# Mutating a helical minibinder against a Wphvirus DNA binding protein

The starting design is an 89-residue minibinder that lays its first and third helices against a largely helical, acidic surface of its target, a DNA binding protein from Wphvirus. Every structure and every change in binding described here comes from computation, not measurement.

Target sequence: MIRAEAAKEITIESRLDEKNINLCDVDSHLEYLIKNAAENGKNELKITQDQMKNCEGLFNCCHDRILRNVLRERYESMGYQVRFNRDNRYKLSDLILNWG

Starting design: QSLIDMNVIYYKNRPRRIMRNFKVLYPNASKKVIKRVRKQKKKLNKKIKKVIKKVKNPKASEKKKWARLRKAFKKTQRFRKIAKAIFSQ

Structure prediction before any mutation:
């Protein structure tokens, strides 16, 4: 019998493998942006869809419902509030990391 | 600080999680199959230990720490592909 936790882990690993996503690249990219925003006195980082394209792994995570939740869980565990927004007329995603 | 530490924990445990997940996917895998993958996992764990030791070096720059963690990703990803091939035969 397969436990739900194991099924979830298998699903996540399969999607990461299929899309060849390097979570280290995603985390290092976001850390750089977070540090820059904080250095400029901001309490949040807003990343538009165009800006997501600067990191292929980030773009791919944000455009996968299950991997968006992986990002949410990772960054919420670090104390961030995580939101994914879309445009009111277009399917445009913003990723927001808030630490205020 | 915290993102590097989170990745250290992730890659330290990733080989075990990969092995566990494939054993769940292939519950009827032969003892020979399991032994082959476990041997590969032991080799990988030794390499990951060395990588993690270098990441925990307080004199290493953050850039070097991220580069070492990227190596851990590549090594564990290669193991995942090998394990998948062996289990699915």
């Amino acid at each position: 019998m397969i436990r739900a936790e194991a099924a979830k882990e298998i699903t996540i690993e399969s999607r990461l493998d299929e899309k060849n996503i390097n979570l280290c690249d995603v985390d290092s990219h976001l850390e750089y942006l977070i540090k820059n925003a904080a250095e400029n006195g901001k309490n949040e980082l807003k990343i538009t869809q165009d800006q997501m394209k600067n990191c292929e792994g980030l773009f791919n995570c944000c455009h996968d419902r299950i991997l968006r939740n992986v990002l949410r869980e990772r960054y919420e565990s670090m104390g961030y509030q995580v939101r994914f927004n879309r445009d009111n007329r277009y399917k445009l995603s913003d990723l927001i990391l808030n630490w205020g | 600080q915290s993102l590097i530490d989170m990745n250290v924990i992730y890659y330290k445990n990733r080989p075990r999680r990969i092995m566990r997940n494939f054993k769940v996917l292939y519950p009827n895998a032969s003892k020979k199959v399991i032994k082959r993958v476990r041997k590969q996992k032991k080799k990988l764990n030794k390499k990951i230990k060395k990588v993690i030791k270098k990441v925990k070096n307080p004199k290493a720059s953050e850039k070097k720490k991220w580069a070492r963690l990227r190596k851990a990703f590549k090594k564990t990803q290669r193991f995942r592909k090998i394990a998948k091939a062996i289990f699915s035969q």

Binder helix 1 has hydrophobic contacts at both ends, and between them polar side chains reach target Glu9, Glu13 and Asp27. Helix 3 runs from target Lys35 past Cys24 to Asp17. Each mutant is compared with the parent sequence, meaning the best design up to that point.

## 1. M6Q, N7Q, Y11Q and R20L

In helix 1, Met6 rests on target Arg74 and Met78, Asn7 hydrogen-bonds to target Asp27, Tyr11 covers target Cys24, and Arg20 pairs with target Glu9. Relative to the parent sequence, these mutations make the predicted interaction much weaker. No reliable placement of the binder emerges. Losing packing and a salt bridge together may be responsible, but no single mutation can be blamed.

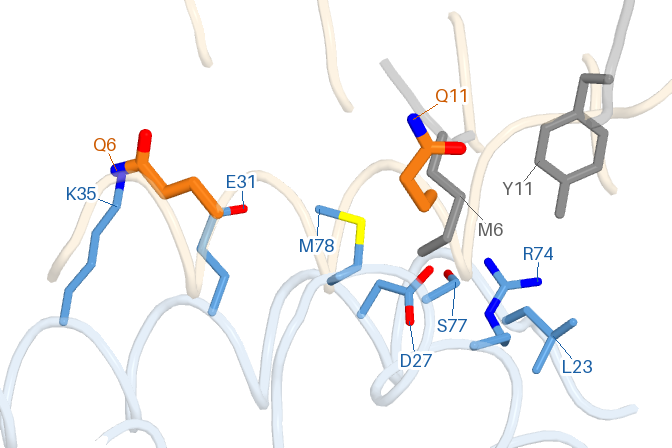
Y11Q and M6Q are overlaid on the parent pose near target Asp27, Arg74 and Met78, with old side chains gray, new ones orange and target residues blue. These views use one predicted model apiece and draw its polar contacts as dashes; some don't hold up in repeat predictions, and the text doesn't count them.

## 2. N21Q

Binder Asn21, in helix 1, lies against target Ile10. N21Q is predicted to bind about as well as the parent sequence. The longer amide also reaches target Glu9 and Glu13, but that extra contact apparently adds little, and asparagine stays.

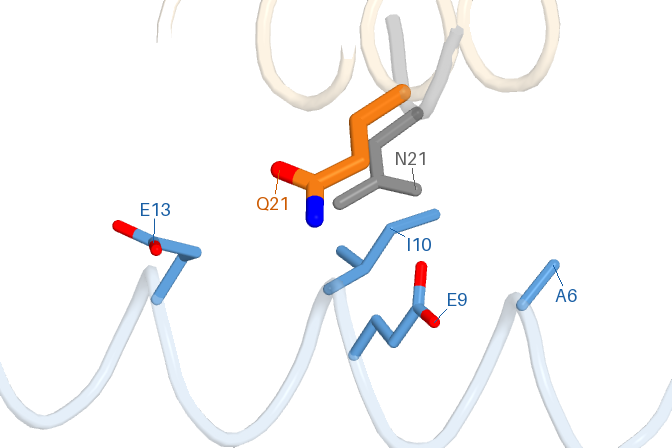
N21Q is shown with target Glu9, Ile10 and Glu13.

## 3. M6G, R17H, W66M and K81H

Binder Met6 contacts target Arg74 and Met78, while Trp66, in helix 3, spans target Cys24, Asp27 and Ser28 and hydrogen-bonds to Glu31. Binder Arg17 only grazes target Glu9 and Glu13, as binder Lys81 does target Asp17. Per the model, the set greatly impairs recognition of the target. The pose becomes uncertain, plausibly because packing surface is removed from both helices and glycine favors helix fraying.

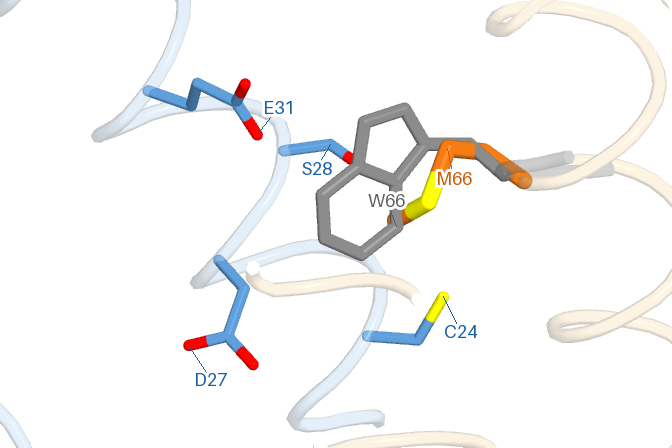
W66M is shown with target Cys24, Asp27, Ser28 and Glu31.

## 4. F73H

Binder Phe73, in helix 3, sits on target loop residues Ile21 and Asn22. When F73H is modeled, the complex is stabilized. Histidine still lies against target Asn22 and now hydrogen-bonds to it, suggesting that a compact polar ring suits this loop. F73H joins the parent sequence.

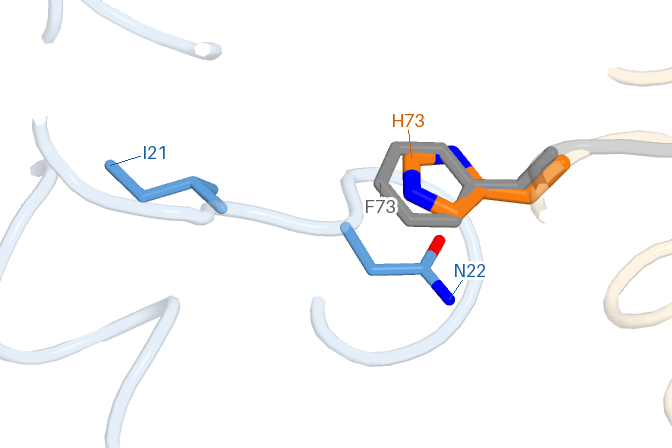
F73H is shown beside target Ile21 and Asn22.

## 5. R14W, L25W, R70Y and H73N

In helix 1, Arg14 pairs with target Glu13 and Leu25 touches target Ile10. In helix 3, Arg70 bonds to target Asp25 and Ser28, and His73 to target Asn22. These mutations make the predicted interaction far weaker than that of the parent sequence, with no dependable pose. Trading two salt bridges for bulky aromatics is a possible cause, though the effects cannot be separated.

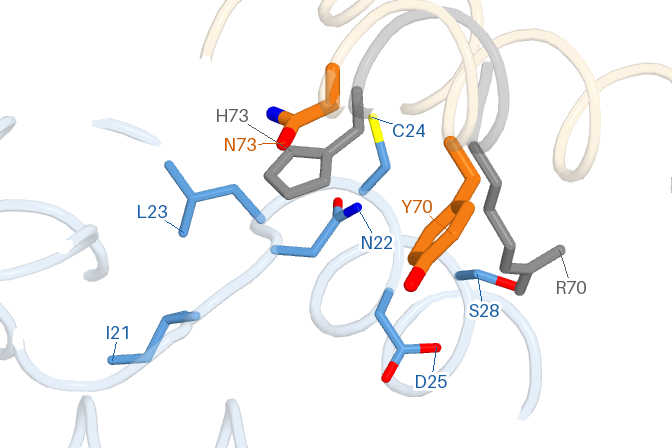
R70Y and H73N are shown with target Asn22, Asp25 and Ser28.

## 6. R70Q, R80Y, K81R and I82R

Along helix 3, Arg70 forms a salt bridge with target Asp25 and a hydrogen bond with Ser28. Binder Arg80 pairs with target Asp17, which binder Lys81 only brushes, and binder Ile82 has no lasting contact. This mutant is expected to bind better than the parent sequence.

Binder Gln70 hydrogen-bonds to target Asn22 and Asp25 and touches Cys24. Binder Tyr80 lies across target Glu13 and Asp17, while binder Arg81 takes up a salt bridge to target Asp17 and hydrogen-bonds to Asn20. Binder Arg82 finds no steady partner. The gain may come from engaging more of the target loop while keeping Asp17 paired, but no mutation is tested alone. All four are carried forward.

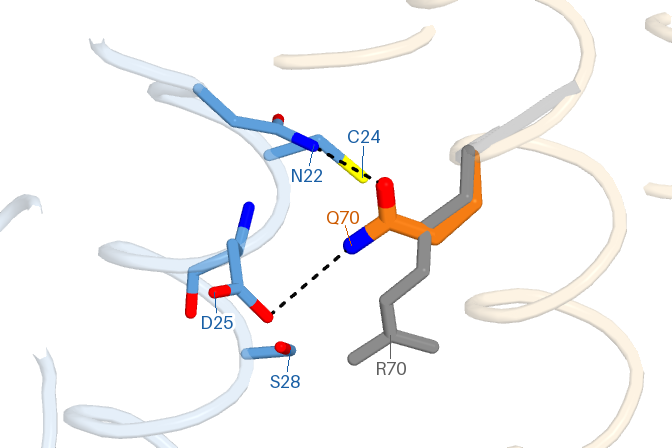
R70Q is shown among target Asn22, Cys24, Asp25 and Ser28.

## 7. R14K

Binder Arg14 forms a salt bridge with target Glu13. Per the model, R14K probably impairs recognition of the target. Lysine pairs with both target Glu13 and Asp17, and some contacts appear elsewhere, but binder Val24, Leu25 and Trp66 lose packing against target Ile2, Ile10 and Glu31, respectively. Positive charge alone seems insufficient here, and arginine's flat end group may support a better overall fit.

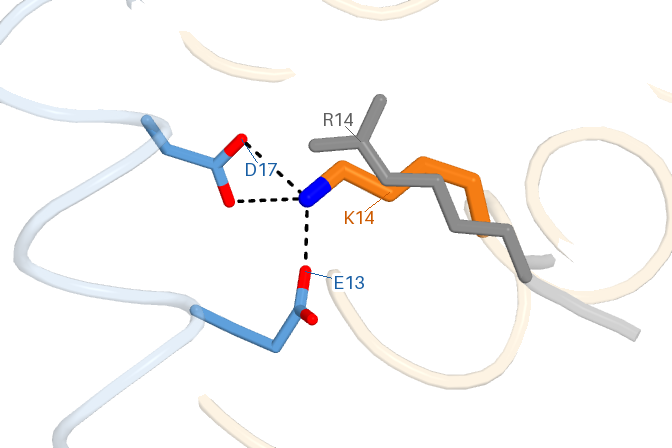
R14K is shown with target Glu13 and Asp17.

## 8. S2T

Binder Ser2, in the loop before helix 1, makes only glancing contact with target Met78. When S2T is modeled, the stability of the complex is essentially unaffected. Threonine is equally peripheral, which probably explains the result, although binder Tyr10 loses its hydrogen bond to target Glu13. Serine is retained.

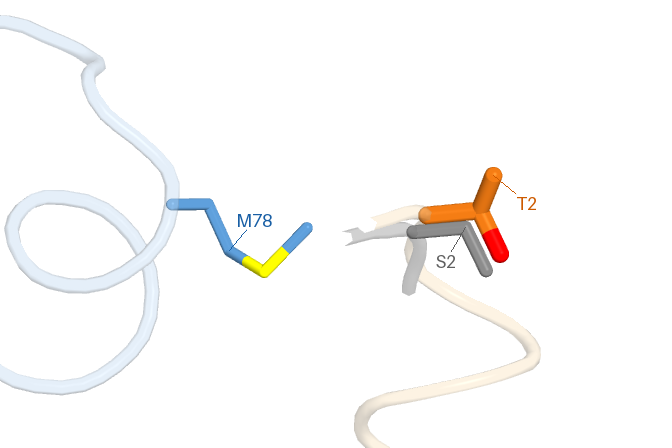
S2T is shown near target Met78.

## 9. M6R

Binder Met6 nestles against target Arg74 and Met78. Relative to the parent sequence, M6R makes the computed interaction weaker. The arginine hydrogen-bonds to target Ser77 but brings its positive charge close to target Arg74. Repulsion and lost hydrophobic packing likely outweigh the new bond.

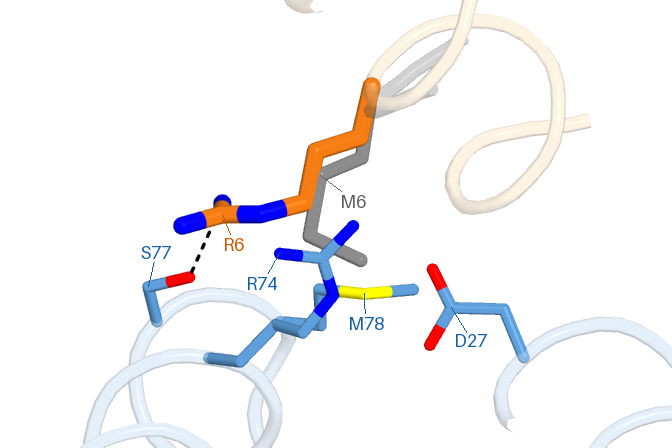
M6R is shown with target Arg74, Ser77 and Met78.

## 10. R14Y, R20V, V24L and W66L

Binder Arg14 and Arg20 pair with target Glu13 and Glu9, binder Val24 touches target Ile2, and binder Trp66 covers the target helix from Cys24 to Glu31. The mutant is predicted to bind far worse than the parent sequence. Its placement is too uncertain to assign contacts, but removing two salt bridges along with a broad ring plausibly loosens both helices' hold.

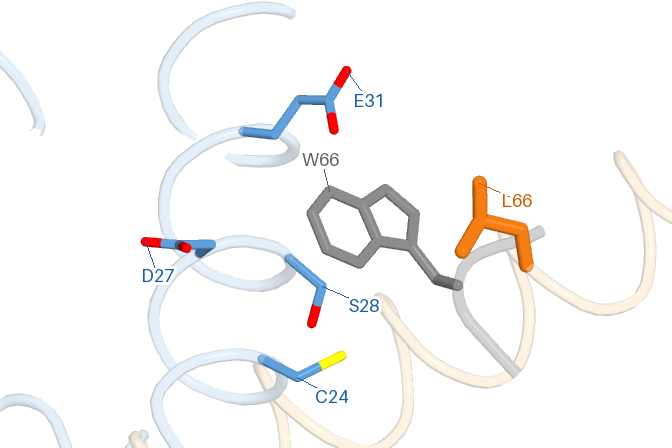
W66L is overlaid on the parent pose beside target Cys24, Asp27, Ser28 and Glu31.

## 11. K84Y

Binder Lys84, late in helix 3, forms a salt bridge with target Asp17. Per the model, K84Y probably impairs recognition. Tyrosine makes no persistent contact, and among other rearrangements binder Gln77 loses its hydrogen bond to the same aspartate. New contacts from helix 1 apparently fail to make up for the lost charge pairing.

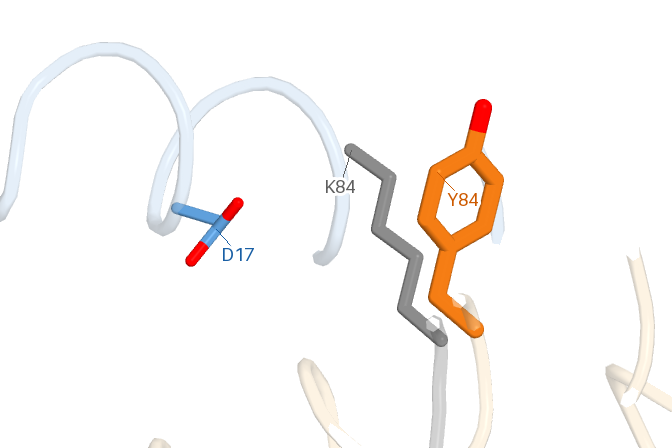
K84Y is shown with target Asp17.

## 12. W66Y

Binder Trp66 lies over target Cys24, Asp27, Ser28 and Glu31, hydrogen-bonding to the last. When W66Y is modeled, the complex is destabilized. Tyrosine keeps the same partners and the hydrogen bond, so the contacts do not explain the loss. The larger indole may simply cover this surface more fully.

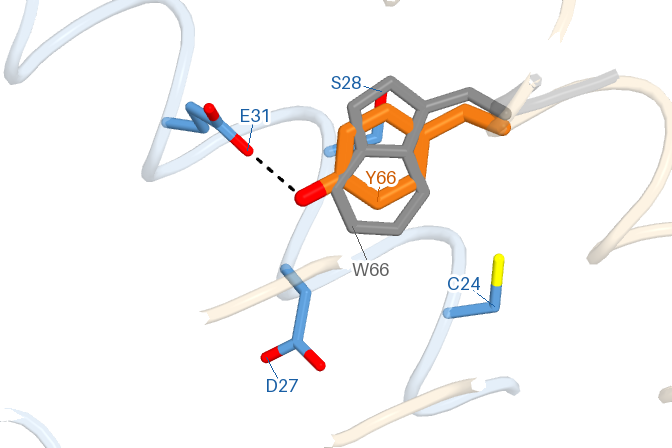
W66Y is shown against target Cys24, Asp27, Ser28 and Glu31.

## 13. R14H

Binder Arg14 pairs with target Glu13 from the middle of helix 1. Relative to the parent sequence, R14H makes the predicted interaction neither stronger nor weaker. Histidine rests against that glutamate and hydrogen-bonds to it, suggesting that a flat hydrogen-bond donor can stand in for the salt bridge. Arginine is kept.

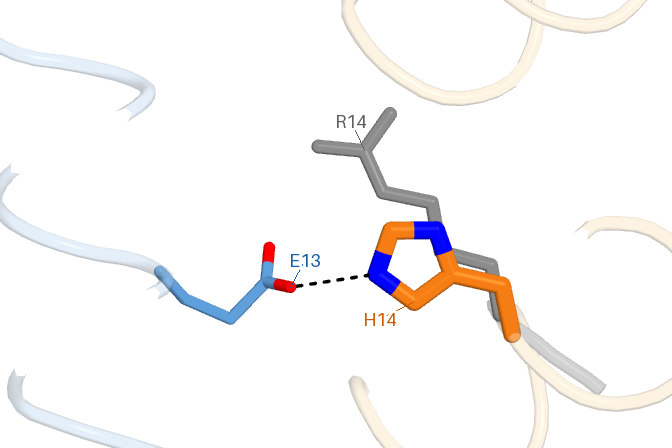
R14H is shown beside target Glu13.

## 14. H73L

In the current parent sequence, binder His73 leans on target Asn22, though without the earlier hydrogen bond. H73L is expected to bind worse. Leucine touches target Asn22 and Cys24, while binder Trp66 loses contact with that cysteine. A purely hydrophobic side chain probably matches the loop's amide less well.

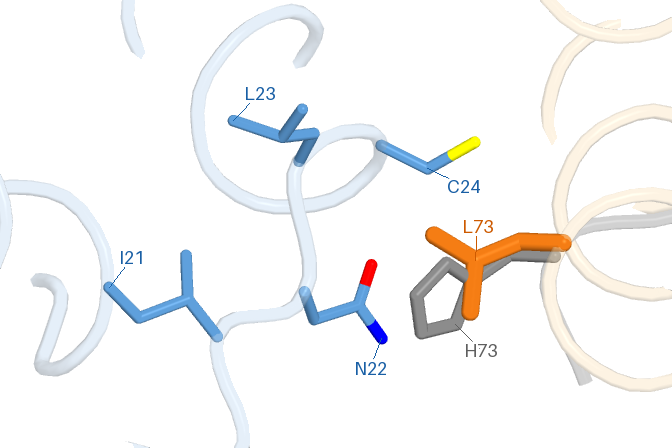
H73L is shown with target Ile21, Asn22 and Cys24.

## 15. L3N, Y11R, E62K and L69E

Binder Leu3 sits against target Glu31 and Tyr75. Binder Tyr11 covers target Cys24, which binder Leu69 scarcely reaches, and binder Glu62 pairs with target Lys35 near the like-charged Glu31. Per the model, these mutations severely impair recognition.

The binder shifts: its Asn3 hydrogen-bonds to target Ser28, its Arg11 skims target Asn22, and its Lys62 and Glu69 have no stable partners. Binder Met6 also leaves target Arg74 and Met78. Replacing nonpolar surface with polar groups may remove what holds the original pose.

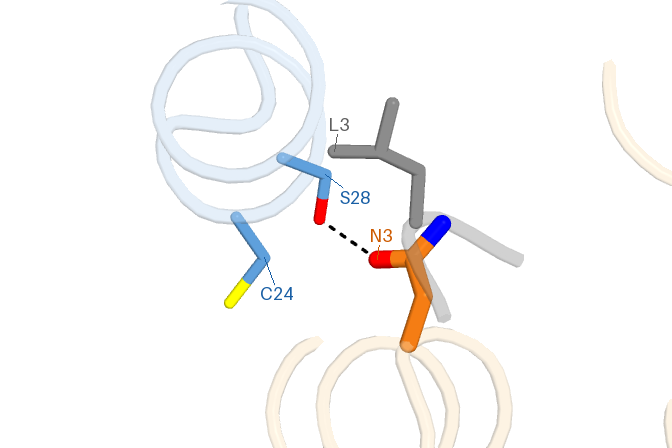
L3N is shown near target Cys24 and Ser28, with the old binder overlaid on the new pose.

## 16. H73W

Binder His73 meets the target loop at Asn22. When H73W is modeled, the complex is destabilized. Tryptophan keeps that contact, but binder Tyr11 comes away from target Cys24. The larger, less polar ring may disturb neighboring packing while offering the loop nothing new.

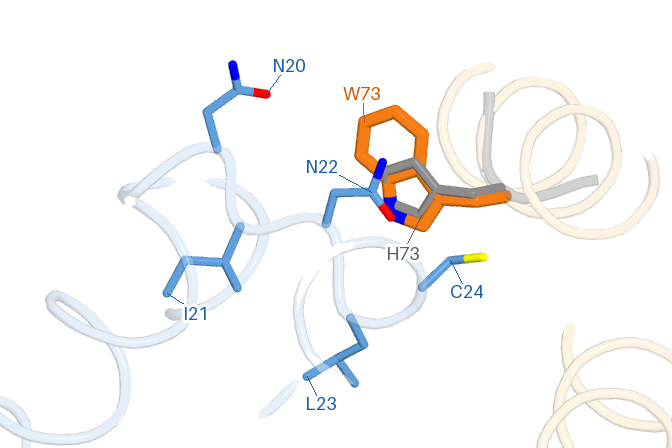
H73W is shown with target residues Asn20 through Cys24.

## 17. L3K, M6L, N7S and E62D

Binder Leu3 touches target Glu31 and Tyr75, and binder Met6 touches target Arg74 and Met78. Binder Asn7 and Glu62 bond to target Asp27 and Lys35, respectively. Relative to the parent sequence, these mutations make the predicted interaction much weaker.

Binder Lys3 adds contacts with the target's Met78 and Tyr80, and binder Ser7 and Asp62 preserve the old polar bonds. However, binder Leu6 misses target Arg74, and binder Tyr11 and Leu25 lose target Cys24 and Ile10. Looser packing along helix 1 may contribute, though the contacts only partly explain so large a drop.

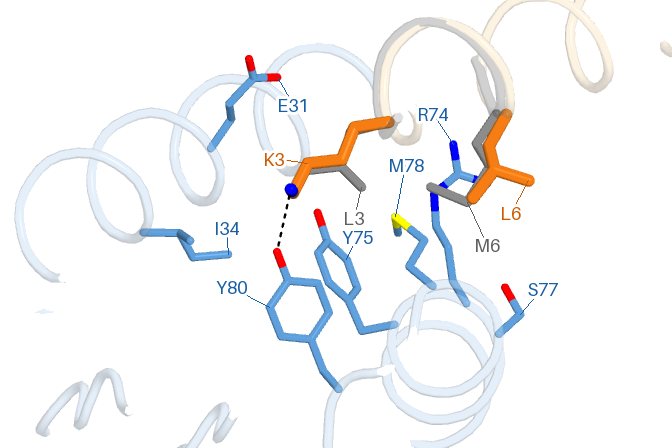
L3K and M6L are shown with target Glu31, Arg74, Tyr75, Met78 and Tyr80.

## The final design and what the target favors

The best design carries F73H, R70Q, R80Y, K81R and I82R, all in helix 3. It is predicted to bind far better than the starting design, with a confidently modeled interface.

Final sequence: QSLIDMNVIYYKNRPRRIMRNFKVLYPNASKKVIKRVRKQKKKLNKKIKKVIKKVKNPKASEKKKWARLQKAHKKTQRFYRRAKAIFSQ

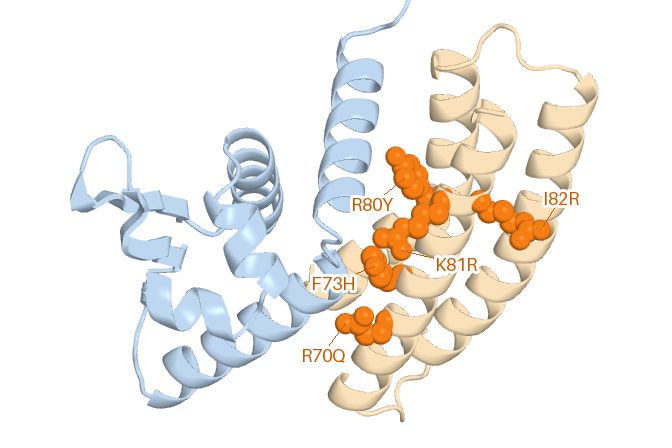
The final complex is shown with the target pale blue, the binder pale orange and the mutated side chains as orange spheres.

On binder helix 1, the predictions favor keeping hydrophobic ends: Leu3 and Met6 against target Tyr75 and Met78, and Val24 and Leu25 against target Ile2 and Ile10. Between them, binder position 14 suits a flat hydrogen-bond donor, arginine or histidine, facing target Glu13. Binder Asn7, Tyr10, Tyr11 and Arg20 complete this face, although their individual contributions are untested.

On helix 3, the predictions favor tryptophan at 66 over the target helix, a compact polar histidine at 73 beside target Asn22, and lysine at 84 to pair with target Asp17. Binder Gln70, Tyr80 and Arg81 are favored as a group, together with the noncontacting Arg82, supplying hydrogen bonds to the target loop and both packing and charge at Asp17.

The predictions disfavor positive charge at binder position 6 beside target Arg74, lysine at 14, a smaller ring at 66, hydrophobic side chains at 73, tyrosine at 84, and combinations that strip away several packing contacts or salt bridges without replacing them.